Tuning a nanobody against a MerR family regulator

The target is a MerR family transcriptional regulator from Bacteroidales, possibly just one domain of it: MRRTEKKYYKIGEVAEILHIPCSTLRFWEKKFTIIRPRRTEGYTRYYSLEDIEKIRMVWYLVKEKGLKLEAAEQQIRQNRRNVSKRHEVVERLKAMREELLKLEEAFASMQ

The starting nanobody, numbered sequentially rather than by an antibody scheme: DVQLQASGGGSVQAGGSLRLSCVASQNFPIIYSRGWYRQVPGSQRERVALIIFDFQYLAGSVEGRFTISRDNAKNSIYLQMNNLKPEDSAVYYCRAPYGEYYWGQGTQVTVSS

Predicted complex (target, then binder):
């Protein structure tokens, strides 16, 4: 178990945290415009915790959900409230279901 | 389907302890990153703690006092808060990566001098 108060991480540290090879991280930086680690003097890449979370989401979409790289970035970009369009539809459907359940309860109570 | 329920807040005296819990729904896919955030009215939310696999981050202001942990069997994460200070007073939120852009319901923590 690894604990830290650091806010910024080098590519090797990110690779250890996420269990993703450095070569994959460099490749994804080239492919994804949403993955833009800061560069400082000497051009060393520094990743914030937010960057690490974005890379984790890309990993999830690509490796666990099977999206191609372009589709994964498109899905992340389209969610300006950090909610994908698919999640918005699912939330609307859940809200409709809850209202239907309330109506069913009301009818049941009318006897 | 992502539902997060944060609980365990309350009022305590400075130096006291509280344990916050965040339970995700049974159908929540376990995505190996979850965290705690806090917000004082009129300020931006700040990250307090984050857990990714076996990696843990804790903000410098709480290092040594707070501990984040996970119980995968209960689909839960916890924030153990010890030696609480008045500046820890805030609404605490939990967040998960699949609904990583959804905030859990907040729980109020109030620490008296």
């Amino acid at each position: 178990m690894r604990r830290t108060e650091k806010k910024y991480y080098k590519i090797g540290e990110v690779a250890e945290i996420l269990h993703i090879p450095c070569s994959t991280l460099r490749f994804w930086e080239k492919k994804f415009t949403i993955i833009r680690p800061r560069r400082t003097e000497g051009y060393t890449r520094y990743y914030s915790l937010e960057d690490i979370e974005k890379i984790r989401m890309v990993w999830y979409l690509v490796k666990e959900k099977g999206l191609k790289l372009e589709a994964a970035e498109q899905q992340i970009r389209q969610n300006r409230r950090n909610v994908s369009k698919r999640h918005e539809v699912v939330e609307r459907l859940k809200a409709m279901r809850e209202e239907l359940l309330k109506l069913e309860e009301a009818f049941a109570s009318m006897q | 389907d992502v539902q997060l329920q944060a609980s365990g807040g309350g009022s305590v005296q400075a130096g006291g302890s509280l344990r916050l819990s965040c339970v995700a729904s049974q159908n929540f896919p376990i995505i190996y990153s979850r965290g705690w955030y806090r917000q004082v009215p009129g300020s931006q939310r700040e990250r307090v703690a984050l857990i990714i696999f076996d990696f843990q981050y804790l903000a410098g202001s709480v290092e040594g006092r707070f501990t984040i942990s996970r119980d995968n069997a209960k689909n839960s994460i916890y924030l153990q808060m010890n030696n609480l200070k008045p500046e820890d007073s805030a609404v605490y939120y939990c967040r998960a990566p699949y609904g990583e852009y959804y905030w859990g319901q907040g729980t109020q923590v109030t620490v008296s001098s």

Every structure and binding outcome here is computed, not measured in an experiment.

The first mutant, P29W/Y98S, lowers predicted affinity and is dropped. In the starting nanobody, P29 in CDR1 has no consistent partner, while Y98 in CDR3 rests against the target's Y60. Losing that aromatic contact may be the cost, but the mutant cannot be placed reliably on the target, and the new tryptophan could also be responsible.

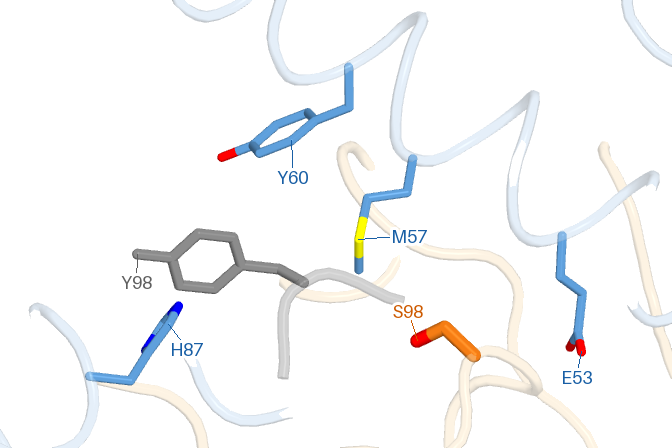
Y98S overlaid on the earlier pose near target M57 and Y60, with the old side chain gray, the new one orange and target residues blue. The close-ups each come from a single predicted structure, whose polar contacts are dashed; a bond that most other predictions lack is treated as absent in the text.

With F53L/E100N, predicted affinity rises, and this becomes the working design. In CDR2, leucine keeps the phenylalanine's contacts with target L18 and R56 but gives up H19. In CDR3, position 100 sheds a negative charge and trades a faint contact with target M57 for one with V83. Nearby, D54 loses a backbone hydrogen bond to target R2. These contacts do not explain the gain.

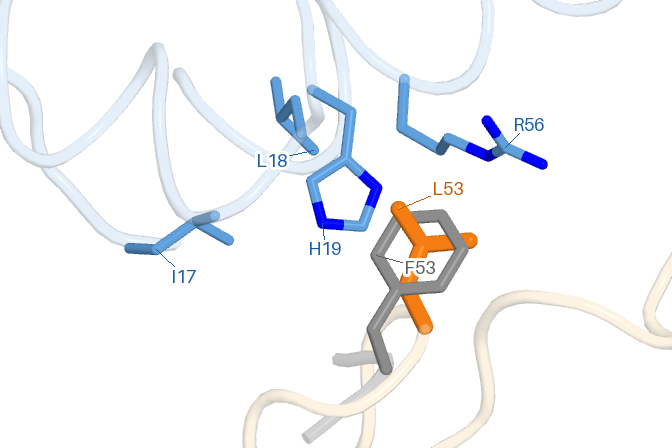
F53L beside target L18, H19 and R56.

The predicted effect of F55P/Y57E/Y98V is strongly negative, so the working design stays. The mutant has no dependable pose, and it removes aromatic rings from both loops: F55 lay against target R2, Y9 and I17, Y57 against T4, E5 and L49, and Y98, by now, against K54 and R80. Proline may also distort CDR2 where it pairs with the target's N-terminal strand, and glutamate could be repelled by target E5.

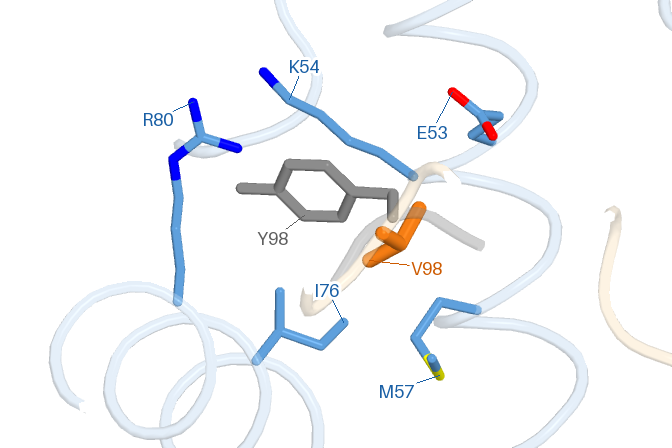
Y98V overlaid on the earlier pose near target K54, M57 and R80.

For S33Y/L53E, predicted affinity falls, and both mutations are discarded. S33 in CDR1 only grazed target E53, while the nanobody's L53 sat against target L18 and R56. Tyrosine may be too bulky, or a charge beside L18 unwelcome, but the modelled complex is too uncertain to say.

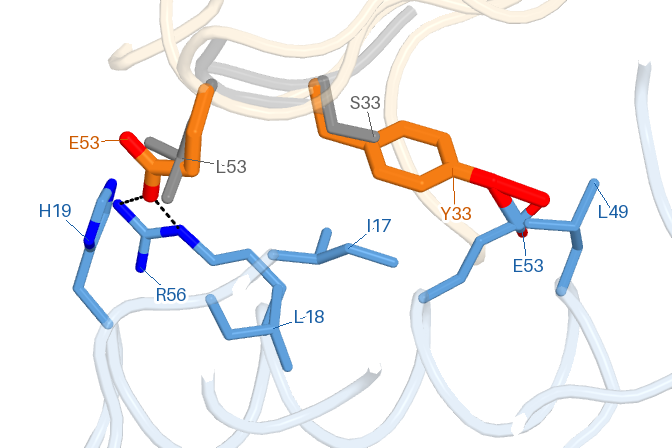
S33Y and L53E near target L18, E53 and R56.

I52V/Y98V brings a steep drop in predicted affinity and is also left behind. The nanobody's I52, in CDR2, touched the target's own I52 and R56, and valine shortens its reach. Y98 again loses the ring that met target K54 and R80, and again no reliable pose emerges. That repetition suggests the tyrosine matters, although it has not been changed alone.

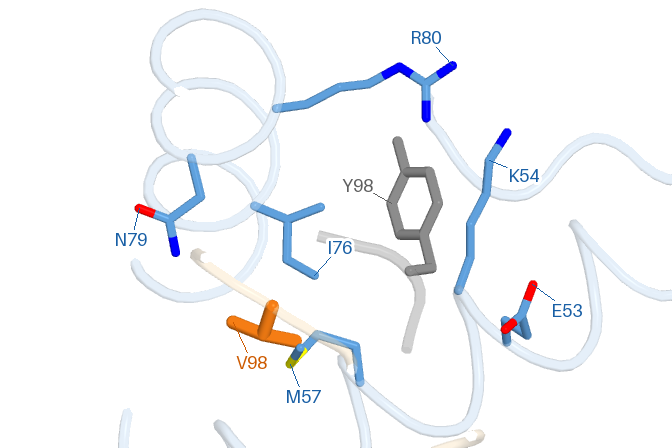
Y98V overlaid on the earlier pose among target K54, I76 and R80.

Y57F has a positive predicted effect and joins the working design. Removing one hydroxyl shifts the pose: the ring leaves target T4 and E5, keeps L49 and reaches R3, Y9 and I17. This largely hydrophobic patch plausibly suits phenylalanine, which has no polar group to bury. Elsewhere, the nanobody's Y32 meets target M57, and framework residue R47 gains a salt bridge with target E5.

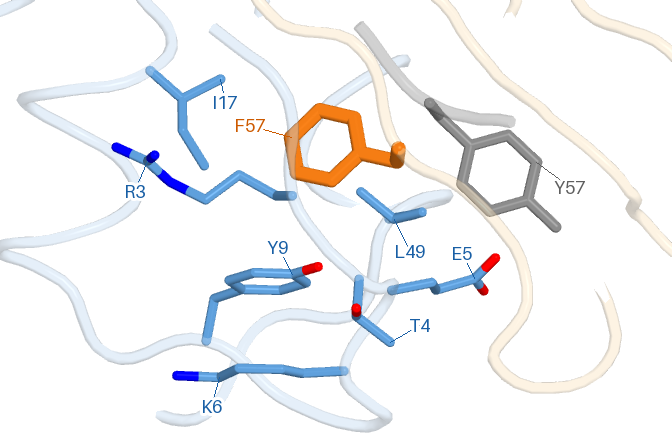
Y57F among target R3, Y9, I17 and L49.

Predicted affinity holds level with Y32W/Y102Q, which is not kept. In CDR1, tryptophan retains target M57 but loses Y60. In CDR3, glutamine brushes target H87 and E88, where tyrosine brushed V83 and H87, so one marginal contact replaces another.

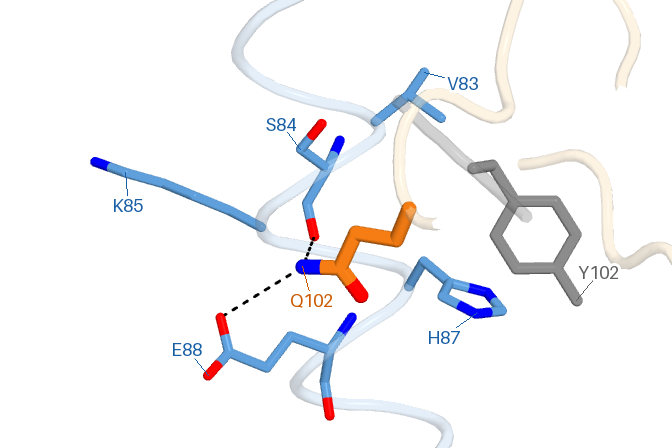
Y102Q near target V83, H87 and E88.

I31L/F55V makes little predicted difference and is set aside. L31 in CDR1 keeps target Y60 but lets go of R56, while V55 keeps target M1 and R3 but no longer reaches E16 or I17. The nanobody's D54 and Q56 lose hydrogen bonds, and a new one from framework T67 to target R2 may partly compensate.

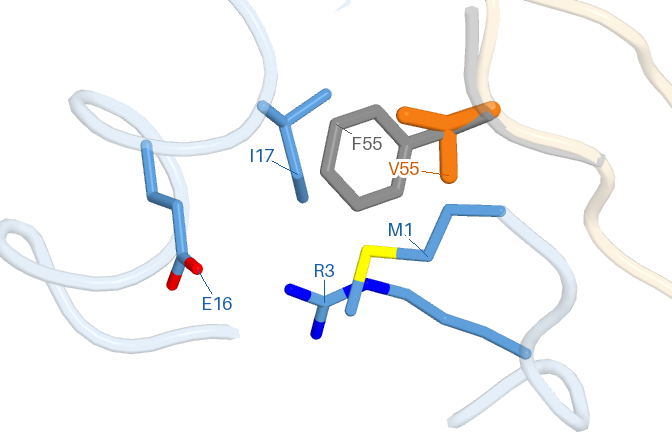
F55V beside target M1, R3, E16 and I17.

Next, L58Y/P97F raises predicted affinity and becomes the working design. Y58 preserves CDR2's backbone pairing with target R3 and E5 and adds a hydrogen bond to R2. In CDR3, proline hardly reached the target helix, whereas phenylalanine lies across its E53, K54 and M57. Methionine and the carbon stems of charged side chains offer a ring useful surface. The nanobody's N100 also gains a hydrogen bond to the backbone of target N79. Either mutation could account for the rise.

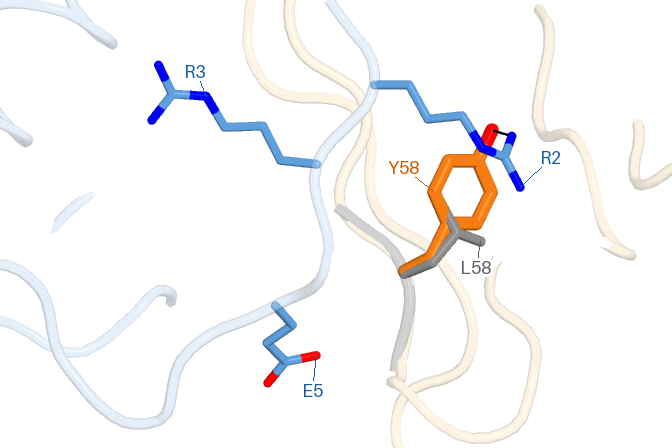
L58Y alongside target R2, R3 and E5.

The predicted effect of Y32F/D54K/G99F is positive, and all three are carried forward. F32 touches target M57 as well as Y60. K54 keeps its backbone bond to target M1 but loses the aspartate's hydrogen bond to H19. The largest change is in CDR3, where glycine had no side chain to offer and F99 nestles among target M57, L61, I76 and N79, its backbone bonded to R80. Filling that mostly hydrophobic site is a likely source of the gain, though this mutant cannot isolate it. Nearby, Y101 gains a hydrogen bond to target E53.

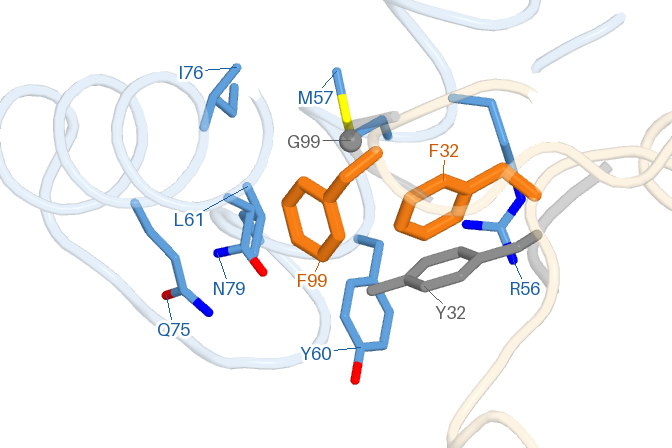
G99F and Y32F near target M57, Y60, L61, I76 and N79.

L53A leaves predicted affinity essentially unchanged, and leucine stays. Alanine loses target L18 and only skims R56, so those contacts seem to contribute little in this design.

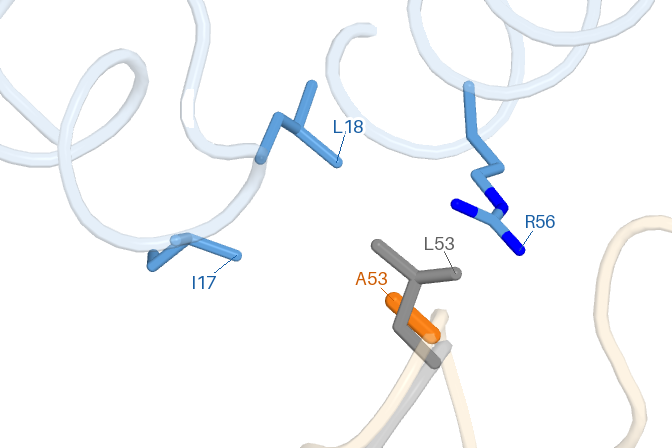
L53A near target I17, L18 and R56.

Y101N is also neutral in the prediction and is not adopted. The CDR3 tyrosine leaned on target E53 and hydrogen bonded to it, while asparagine finds no lasting partner. E53 is still within reach of the nanobody's S33 and R95, which may make the tyrosine redundant.

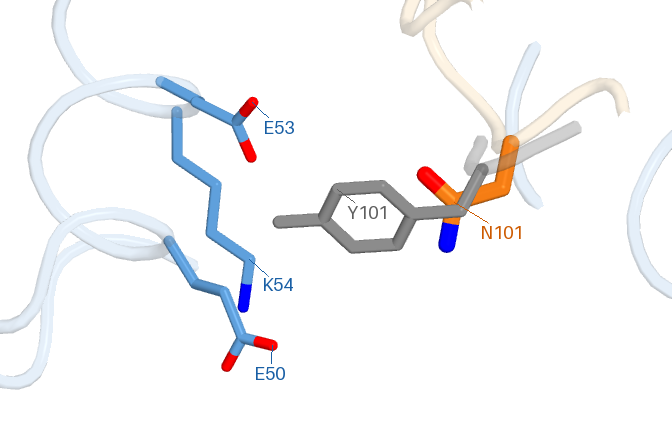
Y101N near target E50, E53 and K54.

With P29L/F32W, predicted affinity hardly moves, and the working design stands. Position 29 loses its slight contact with target Y60, while W32 adds target R56 to M57 and Y60. Extra bulk in this part of CDR1 brings no evident benefit.

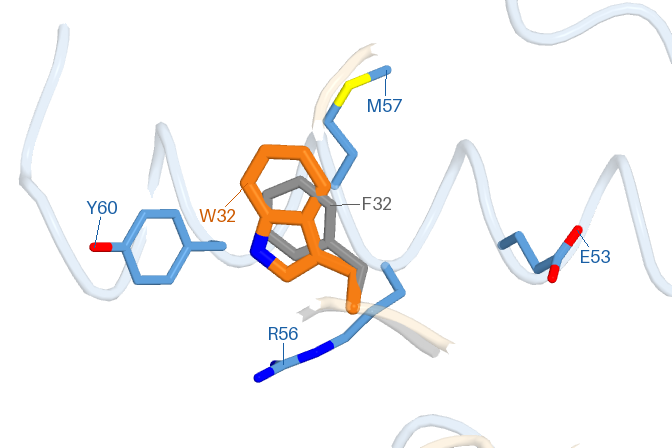
F32W beside target R56, M57 and Y60.

Y58F/Y102F has no clear predicted effect and is passed over. F58 loses the hydrogen bond to target R2 but still lies against that residue and keeps the backbone pairing. F102 sits more firmly on target V83, and framework E63 gains a hydrogen bond to target T4. Unless these changes offset a loss, the hydroxyl of Y58 is dispensable.

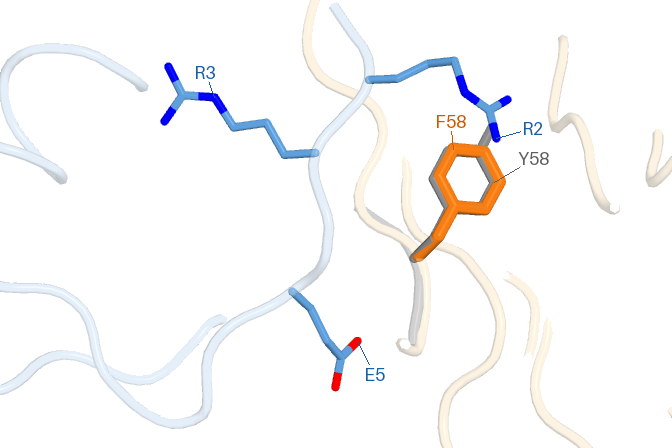
Y58F alongside target R2, R3 and E5.

Predicted affinity falls with F97H/Y101R, so neither is retained. R101 forms a salt bridge with target E53, but the smaller, more polar H97 loses target K54. The nanobody's L50 and I52 also lose touch with target E53, and F99 loses its backbone bond to R80. Poorer packing around position 97 may be the cause, or arginine may crowd its neighbors. Either way, the new salt bridge does not make up the difference.

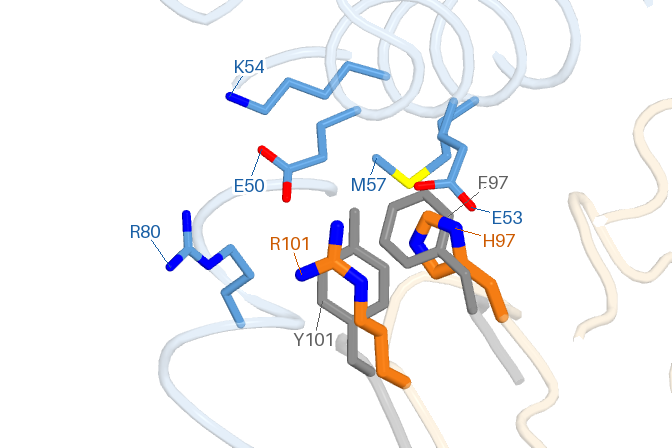
F97H and Y101R near target E53, K54 and M57.

For F55L/R95Y/F97Q, the predicted effect is sharply negative, and the mutant is dropped. L55 keeps target M1 and I17 but loses R3. In CDR3, Y95 gives up the salt bridge with target E53 and gains nothing, while Q97 trades target K54 and M57 for a hydrogen bond to R56. Framework R47 also loses its salt bridge with target E50. Since valine was tolerated at 55 earlier, the CDR3 mutations are the likelier cause.

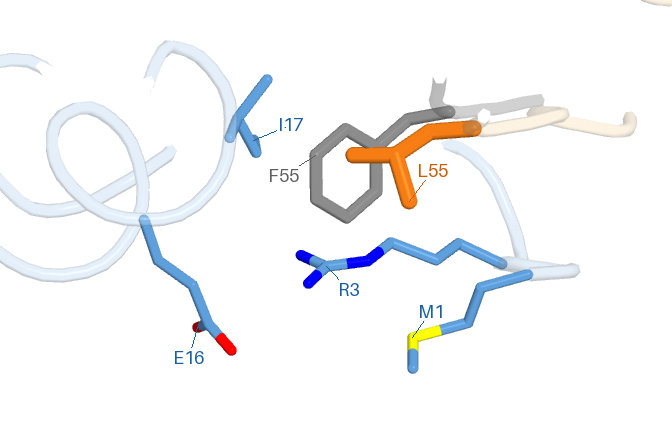
F55L beside target M1, R3 and I17.

I30N/F32G yields about the same predicted affinity and is not taken up. Both CDR1 positions lose contact with target Y60, and position 32 also loses M57, although the neighboring I31 moves in against Y60. That a whole ring can go suggests F32 contributes little, or is easily covered for.

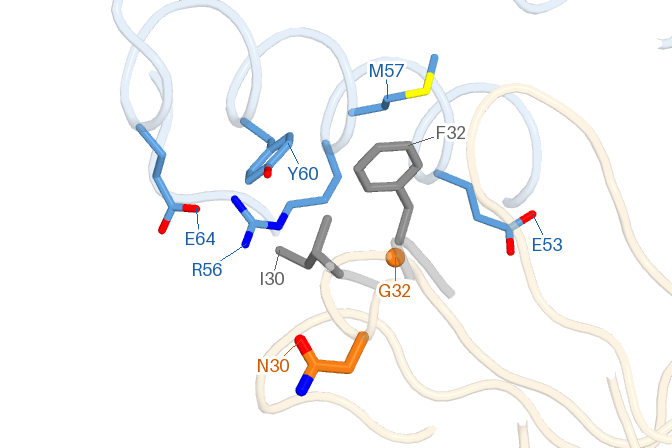
I30N and F32G near target M57 and Y60.

P29F/N100I produces no appreciable predicted change, leaving the working design intact. F29 does not engage the target. I100 stays against target R80 and V83 but loses the hydrogen bond to N79. Small gains nearby, such as the nanobody's Y102 reaching target H87, may balance this.

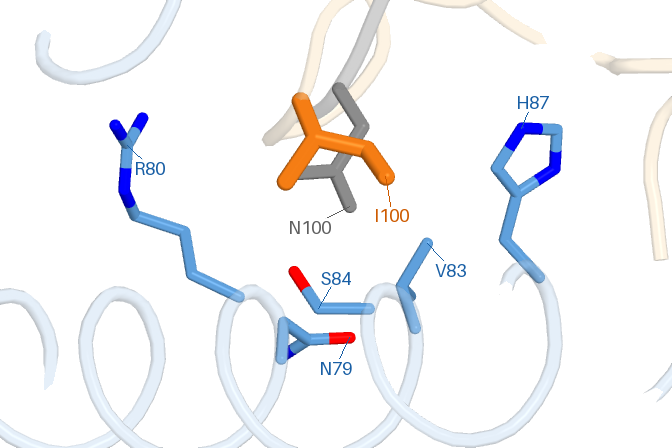
N100I near target N79, R80 and V83.

The best design overall carries Y32F/F53L/D54K/Y57F/L58Y/P97F/G99F/E100N, with a confidently modelled interface and far higher predicted affinity than the start: DVQLQASGGGSVQAGGSLRLSCVASQNFPIIFSRGWYRQVPGSQRERVALIILKFQFYAGSVEGRFTISRDNAKNSIYLQMNNLKPEDSAVYYCRAFYFNYYWGQGTQVTVSS

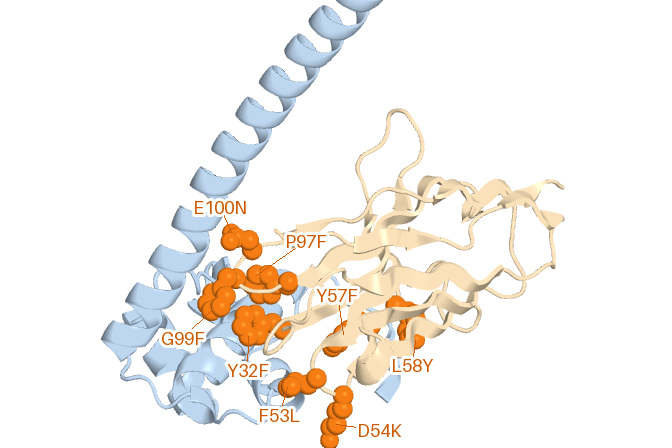
The final complex, with the target pale blue, the nanobody pale orange and the side chains that differ from the start as orange spheres.

Against this target, the predictions favor a nanobody whose CDR2 backbone, at 54, 56 and 58, pairs with the target's N-terminal strand. Beside it, phenylalanine at 57 suits the patch around target Y9, I17 and L49, the only gain traced to a single mutation. In CDR3 they favor hydrophobic rings at 97, over target E53, K54 and M57, and at 99, among M57, L61 and I76. Arginines at 47 and 95 complement the target's acidic E5, E50 and E53. Nanobody positions 29 to 32, 100 and 102 look more forgiving, as do smaller side chains at 53 and 101.

The predictions argue against polar replacements at 97, removing R95, shrinking Y98, and putting proline or glutamate into the CDR2 strand, although each of these was tried only alongside other mutations. Overall, they favor preserving the backbone pairing and covering the target's hydrophobic patches over adding further side-chain hydrogen bonds.